# Interface mutations in a nanobody designed against a bacterial MmcQ/YjbR protein

The starting design was a 126-residue nanobody modelled against a bacterial DNA-binding protein of the MmcQ/YjbR family. All structures and outcomes were computed, so statements about binding reflect predicted interface quality and were not tested experimentally.

Target sequence: MTTREEALAYCLTFPNVYQDAPFHDDNWQLARYKKNKKTFALVYERGGSIWVNVKVAPEWRDFWRQTYEAVIPGWHQNKEHWNTIILDGSVPENDIKRMIAESYDLIVGKAARKTVRKTKKIVQD

Starting design: EVQLVESGGGVVQPGGSLRLSCAASGFAFSYLAMYWYRQAAGIERELIASIFSNGLGPYVDSVKGRFTISRDNSENTMYLQMNSLRAEDTGLYYCAKPEYDDDDDDDDSDKLYYVWGQGTLVTVSS

Folding the sequences together gives this model.
Amino acid sequence: MTTREEALAYCLTFPNVYQDAPFHDDNWQLARYKKNKKTFALVYERGGSIWVNVKVAPEWRDFWRQTYEAVIPGWHQNKEHWNTIILDGSVPENDIKRMIAESYDLIVGKAARKTVRKTKKIVQD
Amino acid sequence: EVQLVESGGGVVQPGGSLRLSCAASGFAFSYLAMYWYRQAAGIERELIASIFSNGLGPYVDSVKGRFTISRDNSENTMYLQMNSLRAEDTGLYYCAKPEYDDDDDDDDSDKLYYVWGQGTLVTVSS
């Protein structure tokens, strides 16, 4: 996986997602979850390569950065919660898919949590 | 009510195998990432593997090639197949479900919080 088209095509295979370009800049293409409009992948060109920003759990954040030189702290994102994948051919396709899938699951998990929170304020006896 | 129940731990010799199970209830299991952690005596819990809703997941280097994580969404159960066990694999094994404990409006303030099972003990000894 090295092209913008490949990265976006994979992002769009997830349920209830859409592509958006909210920055008036055709370079930045966002994959977003319909139910909360939150972004799980940002796909753009920089330095002759396609870059993908993904949300990441802190536990896997450093693992990916240590495993691949092409995985760096999130570009123009919160570096504690986002990684950037440089699609230069050095990161295996399945690991790119893993990182996108985690980002999607984190965003979906936030939406599901809202329903449970409505019952969280049960007063103790 | 959210519950996670680990099972399948035991005593095995080095080079042996175990299959751990994590039975889940009280939440939409098939839509969430699930996590395996372990804890040796006197050490903090360490993440060893995850499985995402699409069935893919990463492993830490110490278990890669020896452990296989899987899920059966029809049974709301996650598994960890552990092969070629070593003494350093001894510990209490936990499954975990991710939970957000943040305000809904802030994508960048993620306090990822876990719901844990009680753990299942794995002892690798001769």

Residues were numbered sequentially along each chain, without an antibody scheme. The binder's CDR2 and adjacent framework lay across helices bearing target Trp60, Trp64, Arg98 and Glu102. Its aspartate-rich CDR3 reached target Lys38, Lys55, Lys110 and Arg113, and the loop around target Asn78. Each mutant was made from, and compared with, the best design so far, termed the working design.

## The helical face and neighbouring CDR3 contacts

The P58L/E99R mutant was predicted to bind more tightly than the start and became the working design. Binder Leu58, like the proline, rested against target Trp60, Trp64 and Arg98. Binder Arg99 replaced a salt bridge to target Arg113 with a like-charge pairing, and binder Asp102 also lost its bridge there. Leucine may have filled the aromatic patch well enough to offset these losses, but the mutations were not separated.

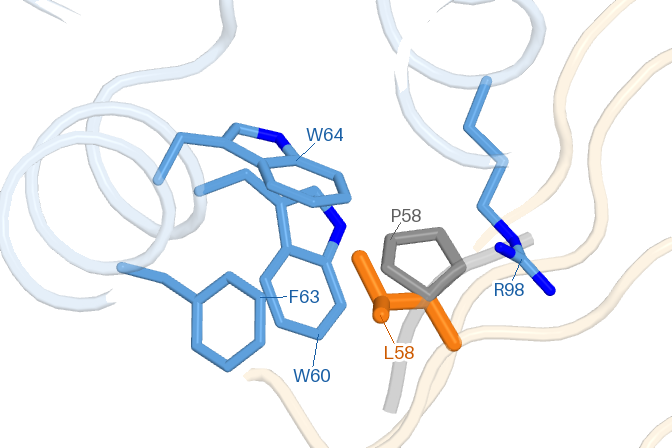
P58L beside target Trp60, Trp64 and Arg98, with the old side chain gray, the new one orange and target residues blue. Dashes in these pictures mark polar contacts in a single prediction; the text counts only contacts that most of the models share.

With F52W and V115I, the binder was expected to hold the target far more loosely. Binder Trp52 kept its contact with target Glu102 and added Trp60 and Ala101, while binder Tyr35 lost its hydrogen bond to that glutamate. Binder position 115 had no persistent contact in either form. The larger ring may have crowded its neighbours.

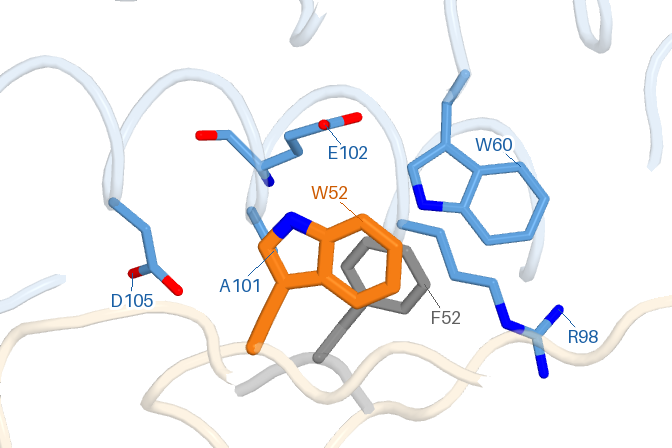
F52W among target Trp60, Ala101 and Glu102.

Owing to S53D and Y100F, the modelled complex weakened greatly, and the binder could not be placed reliably. In the working design, binder Ser53 lacked a lasting contact, whereas Tyr100 hydrogen-bonded to target His81 and the Val56 backbone. Losing the tyrosine hydroxyl, or adding charge near acidic target residues, could have been responsible.

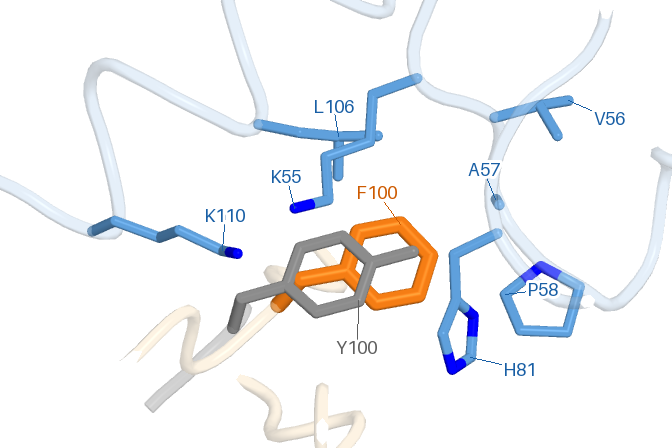
Y100F beside target Lys55, Val56, His81 and Leu106.

Y35D with D107L was a large predicted regression, yielding no dependable pose. Binder Tyr35 had hydrogen-bonded to target Glu102, which an aspartate would probably repel. Binder Asp107 had only grazed target His81 and Trp82, although a cost from leucine could not be excluded.

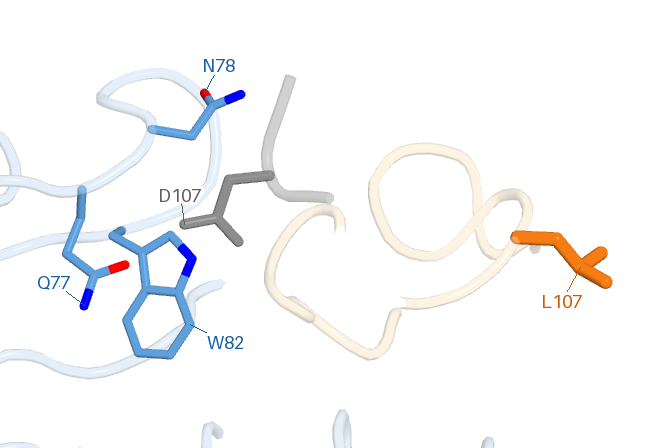
D107L laid onto the earlier pose, near target Gln77, Asn78 and Trp82.

The computed consequence of Y100D and D101R was weakened binding. The pose shifted, and binder position 100 exchanged target Lys55, Val56, His81 and Leu106 for Arg113. Binder position 101 remained marginal, brushing target Arg113 instead of Lys110. Aspartate presumably could not replace the ring's broad packing surface.

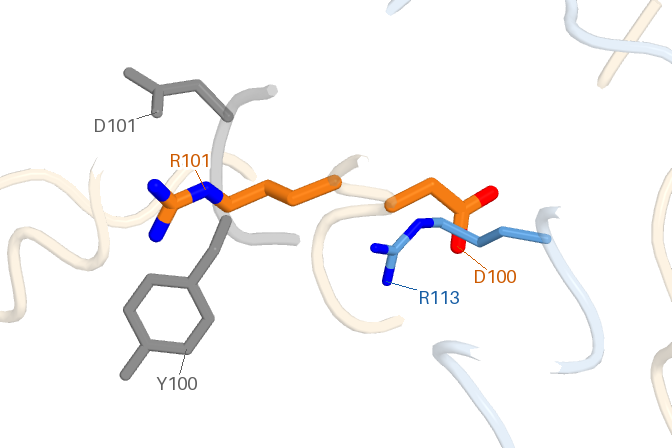
Y100D and D101R near target Arg113, with the old binder laid onto the new pose.

The N54Y/L56I mutant was predicted to bind far more weakly, and its placement was uncertain. Binder Asn54 had lightly touched target Tyr10 and Lys97, and binder Leu56 had leaned on target Arg98. A bulky ring or a β-branched side chain may have fitted this CDR2 turn poorly.

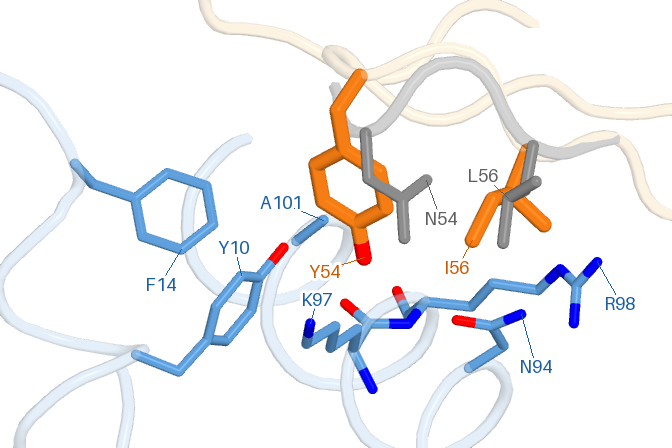
N54Y and L56I laid onto the earlier pose, near target Tyr10, Lys97 and Arg98.

For L58Y with R99L, modelled binding was much looser, and no reliable arrangement emerged. Binder Leu99 removed the like charge near target Arg113, but any benefit was outweighed. One possibility was that binder Tyr58 was too large for the site formed by target Trp60, Trp64 and Arg98.

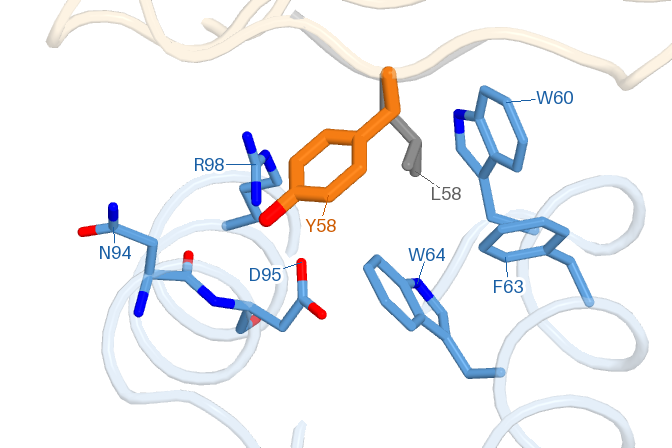
L58Y laid onto the earlier pose, beside target Trp60, Trp64 and Arg98.

## The acidic stretch of CDR3

After D102N and D107G, the computed complex stayed about as strong, and the working design was retained. Binder Asp102 had only skimmed target Lys110, as binder Asp107 had target His81 and Trp82, and neither replacement held a contact. Both charges seemed dispensable in this background.

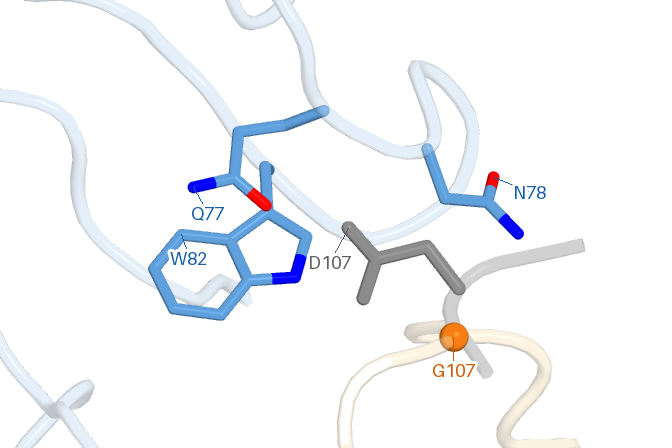
D107G near target Gln77, Asn78 and Trp82.

P98E with D110L marked a steep predicted regression, leaving the pose unresolved. Binder Asp110 had formed a salt bridge with target Lys55, which leucine cannot do, and a backbone hydrogen bond to target His81. Binder Pro98 had scarcely met target Leu106 but may have shaped the base of CDR3.

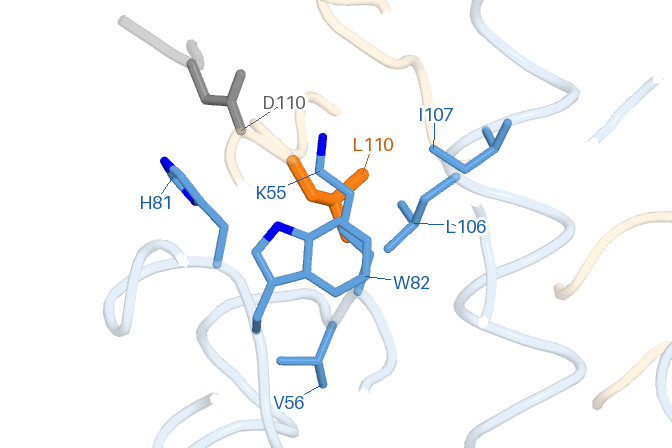
D110L laid onto the earlier pose, near target Lys55, His81 and Trp82.

S109N resulted in strengthened predicted binding and was carried forward. Binder Ser109 had no stable partner, whereas the longer asparagine hydrogen-bonded to target Asn78. Packing also appeared between binder Tyr35, Asp108 and Leu112 and target Ala57, Gln77 and Leu106, respectively, although binder Tyr114 lost its hydrogen bond to target Glu59. The amide plausibly secured CDR3 against the polar target loop.

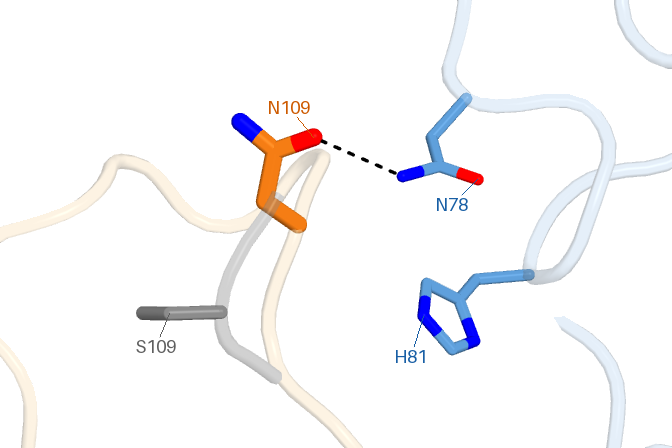
S109N beside target Asn78 and His81, with the old binder laid onto the new pose.

The D108S mutant was expected to bind more weakly than the new working design. Binder Asp108 had nestled against target Gln77 and Asn78, hydrogen-bonding to the latter's backbone and, through its own backbone, to target Trp82. Serine offered only a main-chain hydrogen bond to target Asn78, and the pose moved, suggesting that the carboxylate had helped position the loop.

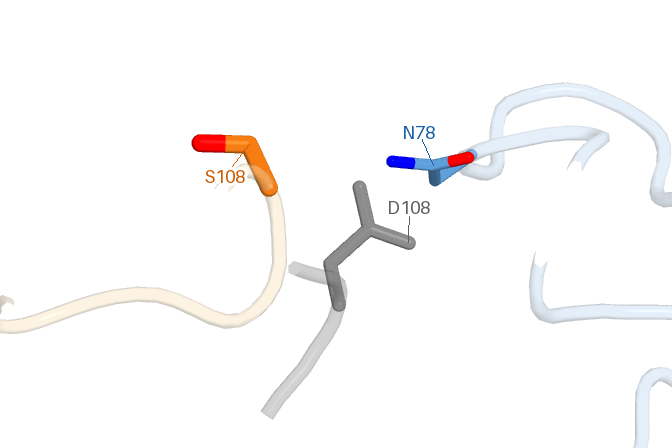
D108S beside target Asn78, with the old binder laid onto the new pose.

## Contacts across the three CDRs

With Y35V and D103F, the binder was predicted to grip the target more loosely. Binder Val35 lost the tyrosine's packing with target Ala57 and hydrogen bond to Glu102, presumably for lack of reach and a hydroxyl. Binder Ala33 also lost its backbone hydrogen bond to target Asp105. Neither residue at binder position 103 engaged the target consistently.

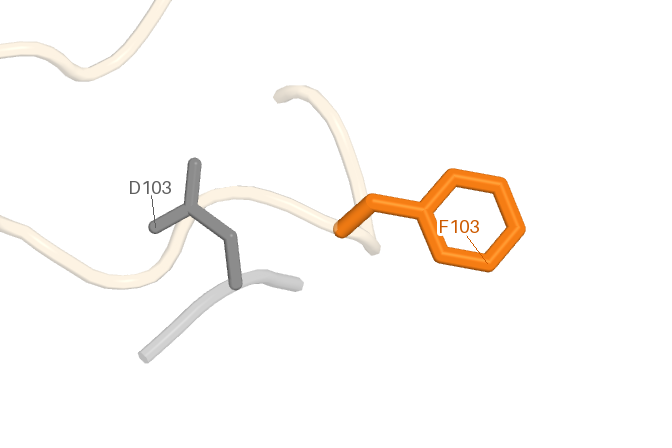
D103F, with the old binder laid onto the new pose and no target residue close enough to draw.

Owing to L56I and D108E, the modelled complex weakened sharply. Binder Ile56 kept target Arg98 but lost Lys97, while binder Glu108 gave up packing with target Asn78 and the hydrogen bond to Trp82. Both mutations conserved chemical character, implying that branching or length mattered at one or both sites.

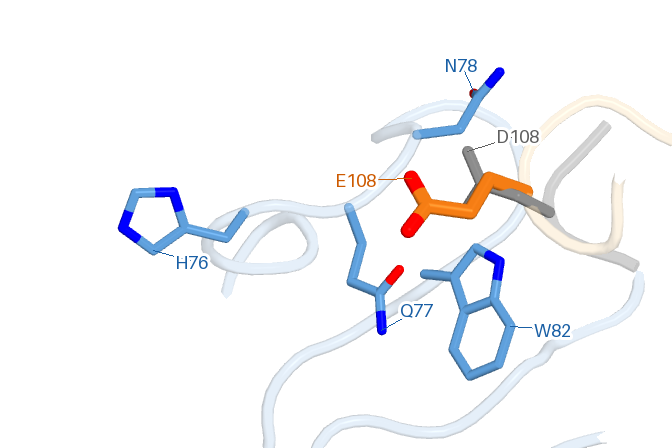
D108E near target Gln77, Asn78 and Trp82.

A33N with Y100S was a large computed regression, without a trustworthy pose. Binder Ala33 had sat against target Asp105, hydrogen-bonding to it through the backbone, and binder Tyr100 had covered target Lys55, Leu106 and Lys110. Asparagine may have crowded the first site, while serine probably left the second underfilled.

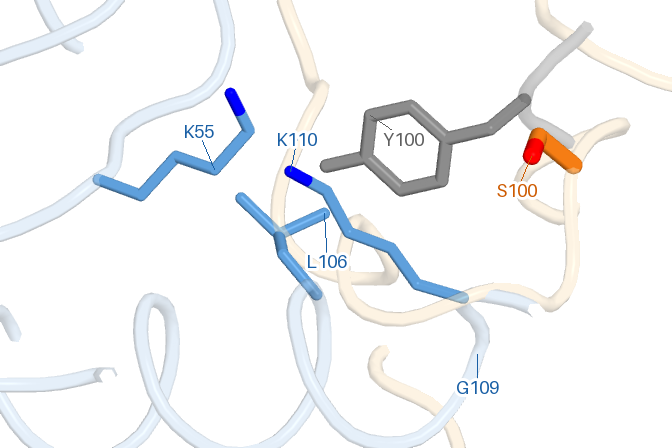
Y100S laid onto the earlier pose, near target Lys55, Leu106 and Lys110.

The predicted consequence of Y31L and G57T was greatly strengthened binding, and both were kept. Binder Leu31, like the tyrosine, made only glancing contact with target Asp105 and Val108, and binder Thr57 retained the glycine's backbone hydrogen bond to target Arg98. The contacts did not explain the gain.

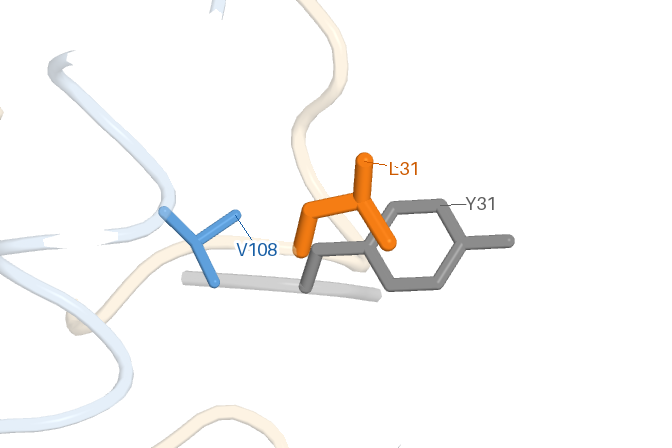
Y31L beside target Val108.

## The assembled interface

The best design carried Y31L, G57T, P58L, E99R and S109N. It ranked far above the start and had a confidently predicted interface.

Final design: EVQLVESGGGVVQPGGSLRLSCAASGFAFSLLAMYWYRQAAGIERELIASIFSNGLTLYVDSVKGRFTISRDNSENTMYLQMNSLRAEDTGLYYCAKPRYDDDDDDDDNDKLYYVWGQGTLVTVSS

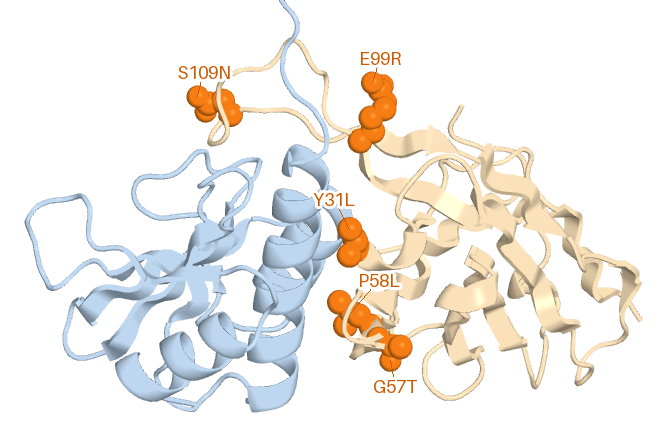
The final complex, with the target pale blue, the binder pale orange and side chains that differ from the start as orange spheres.

On the helical face, the predictions favored moderately sized hydrophobic side chains: binder Leu58 against target Trp60 and Trp64, and binder Phe52 and Leu56 along the helix bearing target Arg98. They also favored a small binder Ala33 by target Asp105, binder Tyr35 reaching target Glu102, and binder Leu31 with Thr57. In the binder's CDR3, they favored Tyr100 for packing, Asp110 opposite target Lys55, and the hydrogen-bonding Asp108 and Asn109 at target Asn78. Only the preferences at positions 108 and 109 rested on single mutations.

The predictions argued against mutants that introduced larger rings into CDR2, replaced binder Tyr35 or Tyr100, or shortened or lengthened binder Asp108. Charge matching alone was a poor guide, since two CDR3 aspartates were removed without evident cost and the best design kept binder Arg99 beside target Arg113.